# A nanobody against a condensation domain-containing protein

Our target is a condensation domain-containing protein, or possibly one domain of it: MNPTQYMYLGPNRPFGLPLVTRAIFRGDPEKTFPQLSALFEQHKELRTLFVPVAELATSRMLLTMQGTALHNAYAAIKSASAKARK

Our binder starts as this nanobody: QVQLQESGGGLVQAGGSLRLSCAASGSNSDFNFWGWYRQAPGKEREQVAGIHRSFYADYADSVKGRFTISRDNDTVYLQMNSLKPEDTAVYYCAALLLLGEGSDQPKLYWGQGTQVTVSS

Computed backbone of the complex, before any changes:
């Protein structure tokens, strides 16, 4: 059984991590970036931005629609990441 | 012409349960995504739960462990357990088609809403 692939759909370099939009992860992203475990607890919207590749077409559309969890998560992480750079 | 209709709302005591349903009519389309949203007076509408065609589901933190979204054919459900007064809101279902009927553009369809009131 192949591990689920996830794509990151959030803003580039969130909280200073070397993570770019559309990066692909085979399995849980926390295994590649252990810092994500703490960040997920501090910024719960961040986990929402890692979507299964099988749902990518749908997720990219939802990202553009106001009121969706993906759209709101993107905005929240962009704002939180910008404030953390202070 | 796709129409979505919610049902199952009502008044319930805190700790109680409700099961919302949303049925699509006017189309035999297999929707790419179903979502449940809610809006309380003076607050922004928020997604409570969503479910994809693959049955991948996502939940707002405030309802994880208490609410369960499910789908079959042209209907989506929201099982709401351990209800709290803060869950009081108008609940809306929404459905997404990436290739809308008679259109090459994605379309998000909305229901009319059903009131859920949780008394303390």
């Amino acid at each position: 059984m192949n591990p689920t692939q996830y794509m990151y759909l959030g803003p580039n370099r969130p909280f200073g991590l070397p993570l770019v939009t559309r990066a692909i992860f085979r399995g849980d992203p926390e295994k590649t970036f252990p810092q994500l475990s703490a960040l997920f607890e501090q910024h719960k919207e961040l986990r929402t931005l890692f979507v299964p590749v099988a749902e990518l077409a749908t997720s990219r559309m939802l990202l553009t629609m106001q009121g969706t969890a993906l759209h709101n998560a993107y905005a929240a992480i962009k704002s939180a990441s910008a404030k953390a750079r202070k | 012409q796709v129409q979505l209709q919610e049902s199952g709302g009502g008044l319930v005591q805190a700790g109680g349960s409700l099961r919302l349903s949303c049925a699509a009519s006017g189309s035999n389309s297999d929707f790419n995504f179903w979502g449940w949203y809610r809006q309380a007076p003076g607050k922004e509408r928020e997604q409570v739960a969503g479910i994809h065609r693959s049955f991948y589901a996502d939940y707002a933190d405030s309802v994880k462990g208490r609410f369960t979204i499910s789908r079959d054919n042209d209907t989506v459900y929201l099982q709401m357990n351990s209800l709290k007064p803060e869950d009081t809101a108008v609940y809306y279902c929404a459905a997404l088609l990436l290739l809308g009927e008679g259109s090459d553009q994605p379309k998000l369809y909305w229901g009319q809403g059903t009131q859920v009131t949780v008394s303390s």

The site centres on a target helix carrying A57, T58, M61 and L62, flanked by the target's acidic E55 and greasy M65. Target residues K44 to P52 and G67 to L70 form the edges. Numbering is sequential along each chain, with no antibody scheme, and residues belong to the binder unless I say target.

Every structure and binding effect here is a model's prediction, not an experimental finding.

## The face of the target helix

We begin with F33H and D104L. F33, in CDR1, rests on target T58 and L62, while D104, in CDR3, has no lasting contact. If both mutations are made, binding is likely to be poorer. The mutant has no reliable placement on the target, so we can't say which change matters. The starting design remains the running best.

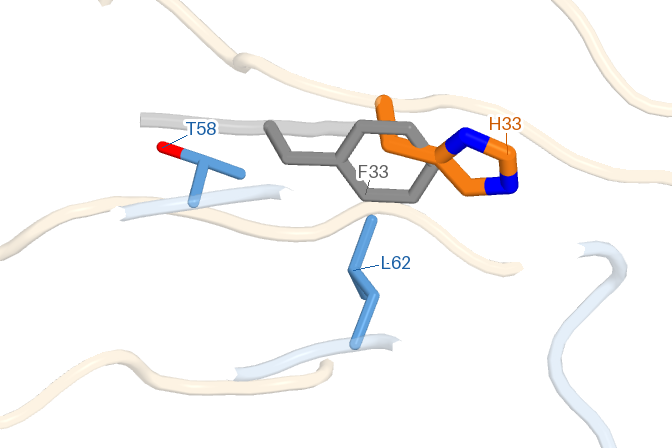
F33H beside target T58 and L62, with the old side chain gray, the new one orange and target residues blue. Here and below, any dashes link polar atoms that lie close in one sampled model; the text goes by what most predictions agree on, which may be fewer bonds.

Next come H52R and P106W. H52, in CDR2, hydrogen-bonds to target E55 and lies against it and target T58. P106, in CDR3, covers target M61. The thing to know about this pair is that it leaves predicted binding about the same.

R52 forms a salt bridge with target E55 and hydrogen-bonds to its backbone and to target S59. The S54 backbone also bonds to target E55, and W106 still covers target M61. But F33 loses target T58, and L96 loses target M61 and M65. Polar gains may be cancelled by lost packing. Neither mutation is kept.

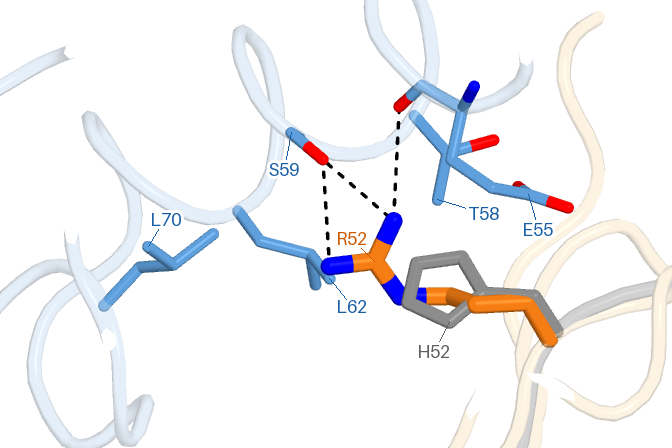
H52R with target E55, T58, S59, L62 and L70.

Now take F33Y with H52V, changing both the ring on target T58 and L62 and the histidine bonded to target E55. Evaluated together, they hurt predicted binding. No dependable pose emerges. Valine's side chain cannot hydrogen-bond, and tyrosine's hydroxyl needs room, but neither effect is isolated.

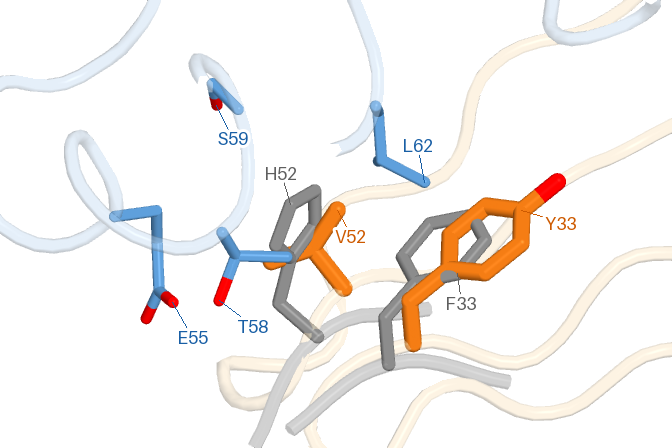
H52V and F33Y near target E55, T58, S59 and L62.

The next mutant combines H52G, L98H and L108V. Besides H52 at target E55, this involves two CDR3 leucines: L98 on target A57, T58 and M61, and L108 on target M65. With these three made, binding is likely to be poorer. The pose is uncertain, though a polar histidine may suit L98's largely nonpolar patch badly.

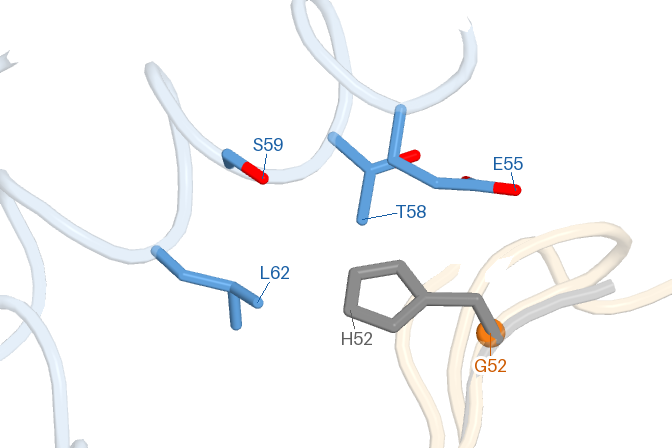
H52G, overlaid on the earlier design's pose, near target E55, T58, S59 and L62.

## Around target M61 and A69

Consider D58E, L98F and P106K. D58, in CDR2, only grazes target T48 and A69, while L98 and P106 share target M61. The thing to know here is that the modelled interaction weakens. The mutant finds no settled position. A bulky ring and a new charge may be too much together around that methionine.

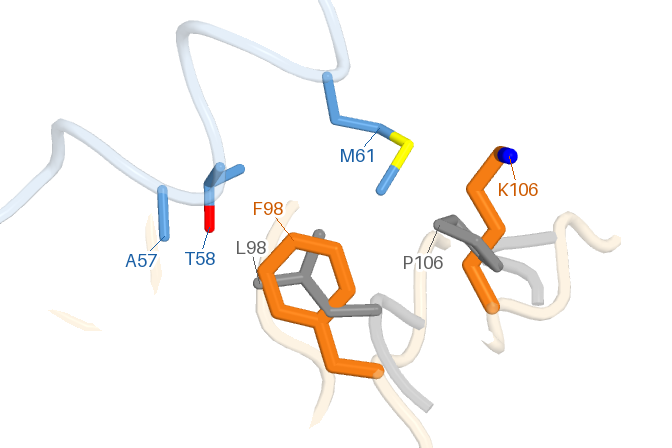
L98F and P106K beside target A57, T58 and M61.

F33L, L96D and L98Y all alter residues on the target helix, with L96, in CDR3, touching target M61, L62 and M65. When evaluated, the trio hurts predicted binding. We have no trustworthy contacts, but aspartate is a natural suspect, since burying a charge against methionine and leucine is costly.

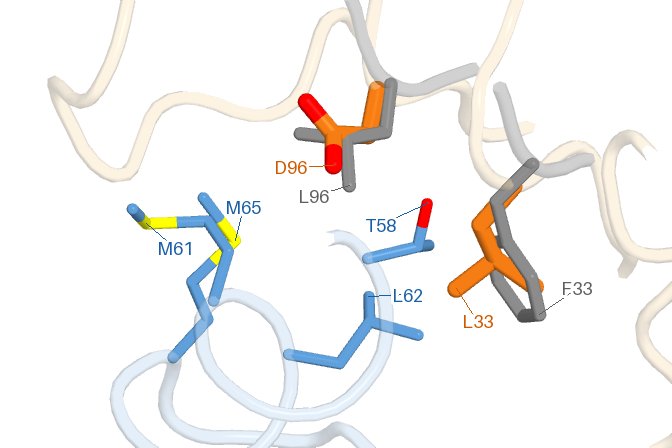
L96D and F33L, overlaid on the earlier design's pose, with target T58, M61, L62 and M65.

D58G removes the side chain skimming target T48 and A69, and P106V replaces the proline on target M61. If we make both, binding is likely to be poorer. The complex is too uncertain to explain why, although both changes could loosen the backbone.

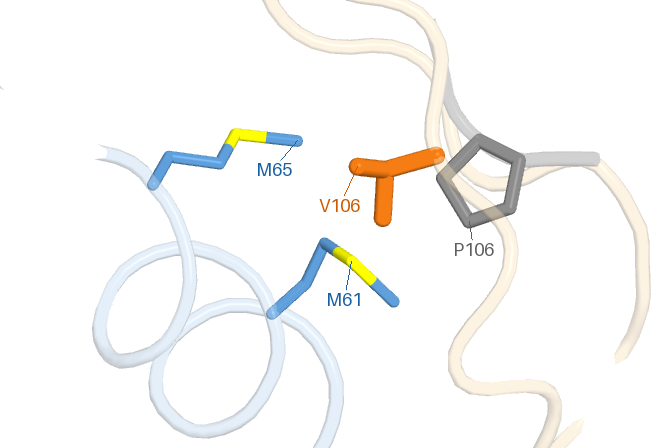
P106V, overlaid on the earlier design's pose, near target M61 and M65.

D58E and P106L revisit those positions, near target T48 and A69 and on target M61. What to know about this pairing is that it weakens the predicted interaction. No clear pose results. Leucine is greasy enough for a methionine, so greasiness at 106 apparently guarantees nothing.

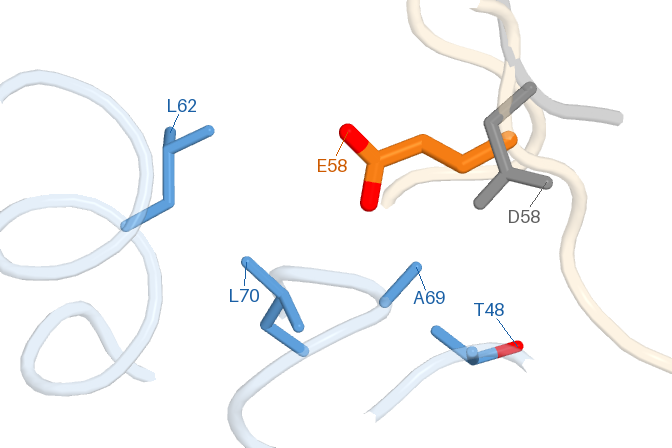
D58E among target T48, L62, A69 and L70.

Then we have D104L, where the aspartate has no regular partner, with P106G, over target M61. On evaluation, these hurt predicted binding. The model cannot place the mutant with confidence. Trading proline for glycine may leave CDR3 floppier, though D104L could also contribute.

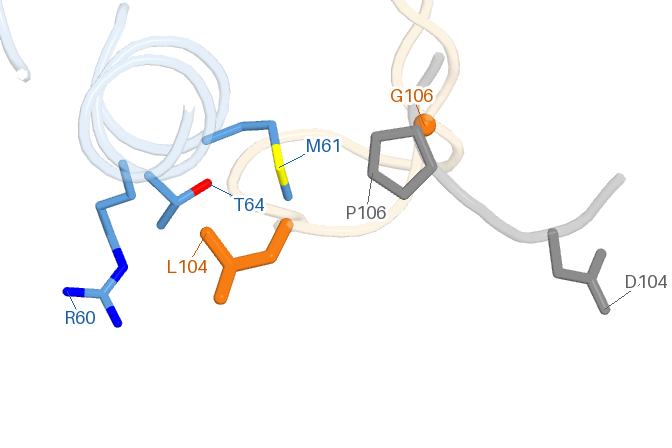
D104L and P106G, overlaid on the earlier design's pose, near target R60, M61 and T64.

F33S and L96V shrink two residues that share target L62, with F33 also on target T58 and L96 on target M61 and M65. Make these, and binding is likely to be poorer. The pose is unresolved, but the shorter side chains plausibly fall short of the helix.

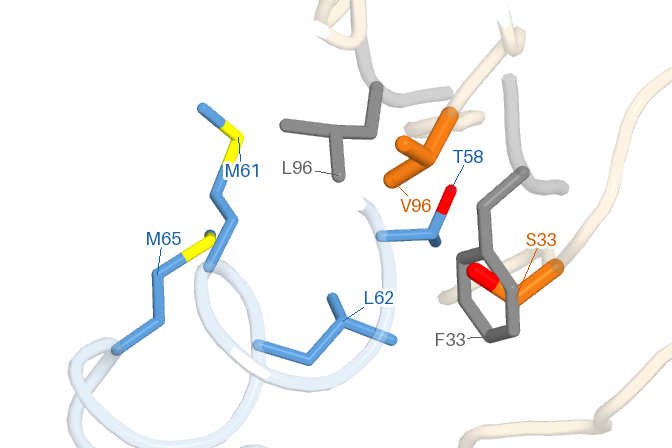
L96V and F33S facing target T58, M61, L62 and M65.

## CDR2 and target E55

Here are N32L, S54D and L98I. N32, in CDR1, brushes target T58. S54, in CDR2, hydrogen-bonds to target E55, and L98 lies on target A57, T58 and M61. The thing to know is that this set weakens the computed interaction. No convincing pose appears. Aspartate at 54 would face another acid, so repulsion is one possible cause.

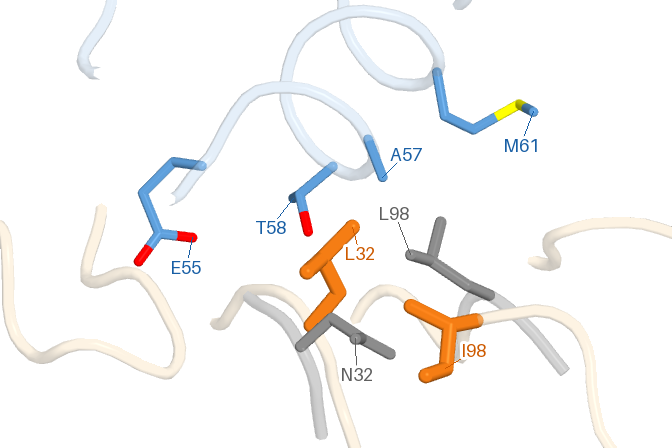
L98I and N32L, overlaid on the earlier design's pose, with target E55, A57, T58 and M61.

Y56L takes away a CDR2 ring lying on target P52 and E55, while L96F adds a ring where leucine meets target M61, L62 and M65. Evaluated as a pair, they hurt predicted binding. The placement is doubtful. We may be leaving a gap in one spot and crowding another.

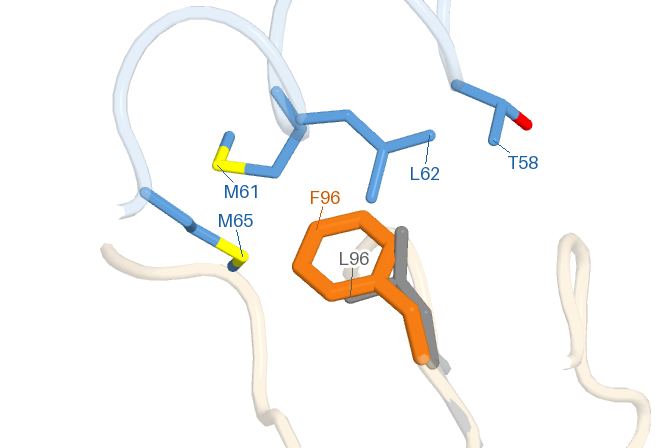
L96F, overlaid on the earlier design's pose, against target T58, M61, L62 and M65.

H52L and S54N replace both side chains that hydrogen-bond to target E55. If both are made, binding is likely to be poorer. There is no firm pose to inspect. Leucine offers that acid no partner, and asparagine may not fit where serine does. We are still on the starting design.

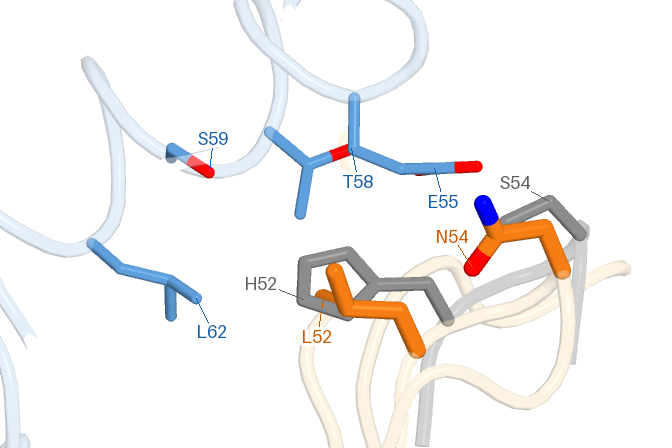
H52L and S54N near target E55, T58, S59 and L62.

Now combine F33H, H52G and F55G. F33 sits on target T58 and L62, H52 on target E55 and T58, and F55, in CDR2, has no consistent contact. The thing to know about this mutant is that it greatly strengthens the predicted interaction. It becomes the running best, and all three mutations carry forward.

H33 keeps phenylalanine's partners, and the glycines merely graze target E55. But the backbones of R53 and S54 now hydrogen-bond to that glutamate, and S54 nestles against it, although L96 loses target M61. The glycines may let CDR2 wrap around the acid. Notice that F33H and H52G each appeared in a poorer mutant, so their company seems to matter.

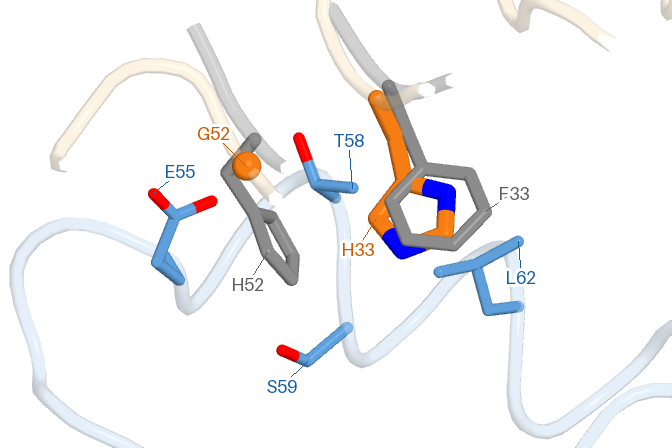
F33H and H52G with target E55, T58, S59 and L62.

## The flanks of the site

On that design we try P106R and L108I, replacing the residues on target M61 and M65, respectively. When evaluated, they hurt predicted binding badly, and we keep neither. The pose is no longer dependable. Arginine's charge may suit the methionine poorly, or isoleucine's branching may disturb CDR3.

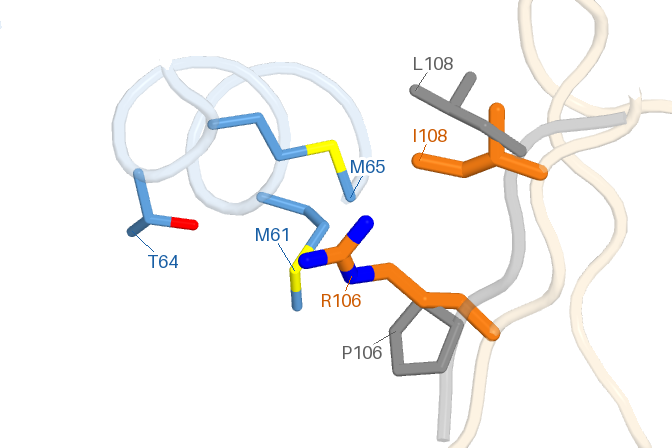
P106R and L108I, overlaid on the earlier design's pose, near target M61, T64 and M65.

A57T and D58L are neighbours in CDR2. The binder's A57 has no stable contact, and D58 lightly touches target T48, A69 and L70. If these are made, binding is likely to be far better. Both join the running best.

L58 packs against target L70, while T57 still has no steady partner. N32 also settles onto target T58, and Y56 onto target E55. Replacing a charge with hydrocarbon beside a nonpolar patch is the likely gain, though threonine could help indirectly.

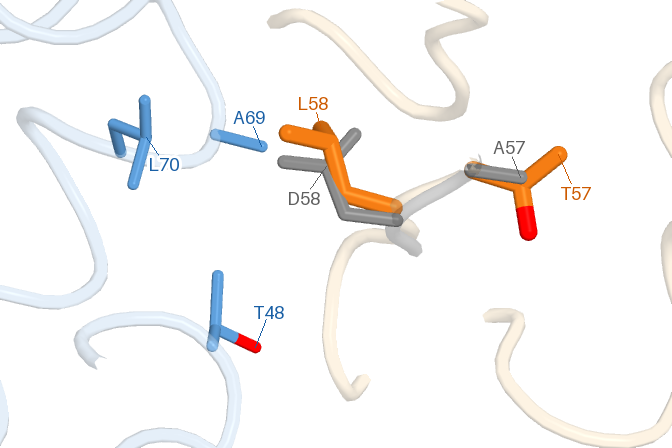
D58L and A57T near target T48, A69 and L70.

Next, L58I changes that leucine on target L70, and L108Q changes the one on target M65. The thing to know about these two is that they strengthen the modelled interaction, so both enter the running best.

I58 rests on target A69 instead, and Q108 still lies against target M65. Glutamine may pack with its stem while keeping its amide in water, but the contacts don't really explain the gain.

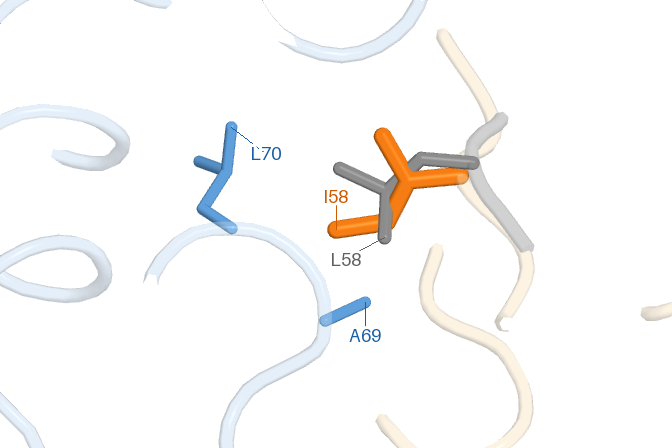
L58I beside target A69 and L70.

Take Y56K with L98M. In this design Y56 hydrogen-bonds to the target F50 backbone and lies on target P52 and E55, while L98 spans target A57, T58 and M61. Evaluated together, they hurt predicted binding severely, and neither is kept.

K56 retains only target P52, forming no salt bridge with target E55, and M98 retains only target M61. These flexible chains probably cannot fill the surfaces that tyrosine and leucine cover.

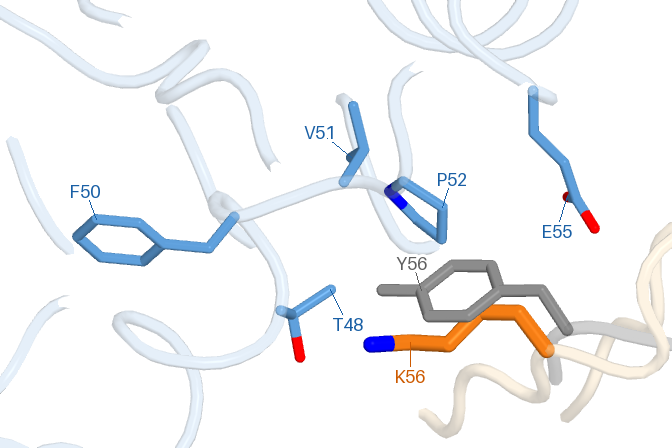
Y56K with target T48, F50, V51, P52 and E55.

## The whole interface

The overall best carries F33H, H52G, F55G, A57T, D58I and L108Q. It has a confidently modelled interface and is predicted to bind far better than the start: QVQLQESGGGLVQAGGSLRLSCAASGSNSDFNHWGWYRQAPGKEREQVAGIGRSGYTIYADSVKGRFTISRDNDTVYLQMNSLKPEDTAVYYCAALLLLGEGSDQPKQYWGQGTQVTVSS

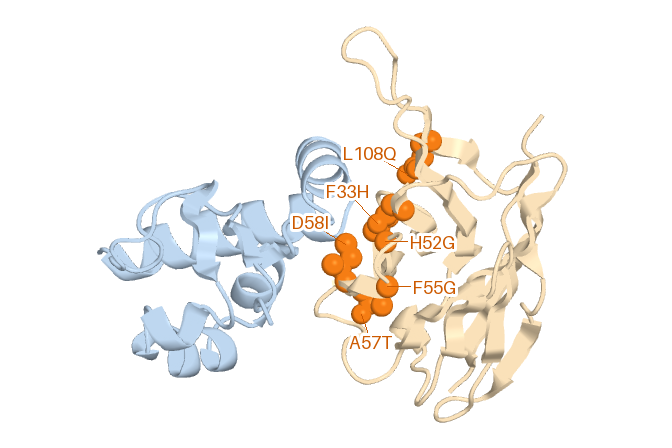
The final complex, with the target pale blue, the binder pale orange and side chains that differ from the start as orange spheres.

So what does this target want? Since the mutations come in groups, any preference at a single position is an inference.

On the target helix, the predictions favor leucines at 96 and 98, covering target L62 and M65 and target A57, T58 and M61, respectively. Every mutant that changes either fares worse. N32 and a histidine ring at 33 add packing, P106 covers target M61, and glutamine can serve at 108.

At target E55, the predictions favor hydrogen bonds from the R53 and S54 backbones and the serine hydroxyl, with glycines at 52 and 55. They also favor tyrosine at 56, reaching target F50 and P52, and a branched nonpolar residue at 58, near target A69 and L70. The framework contributes without mutation: Q47 meets target G67 to A69, D61 lies by target K44 and the like-charged E45, and K64 bonds to target K44 and T48.

The predictions argue against charges facing the target's methionines, an acid facing target E55, and reshaping the side chains at 56, 96 and 98.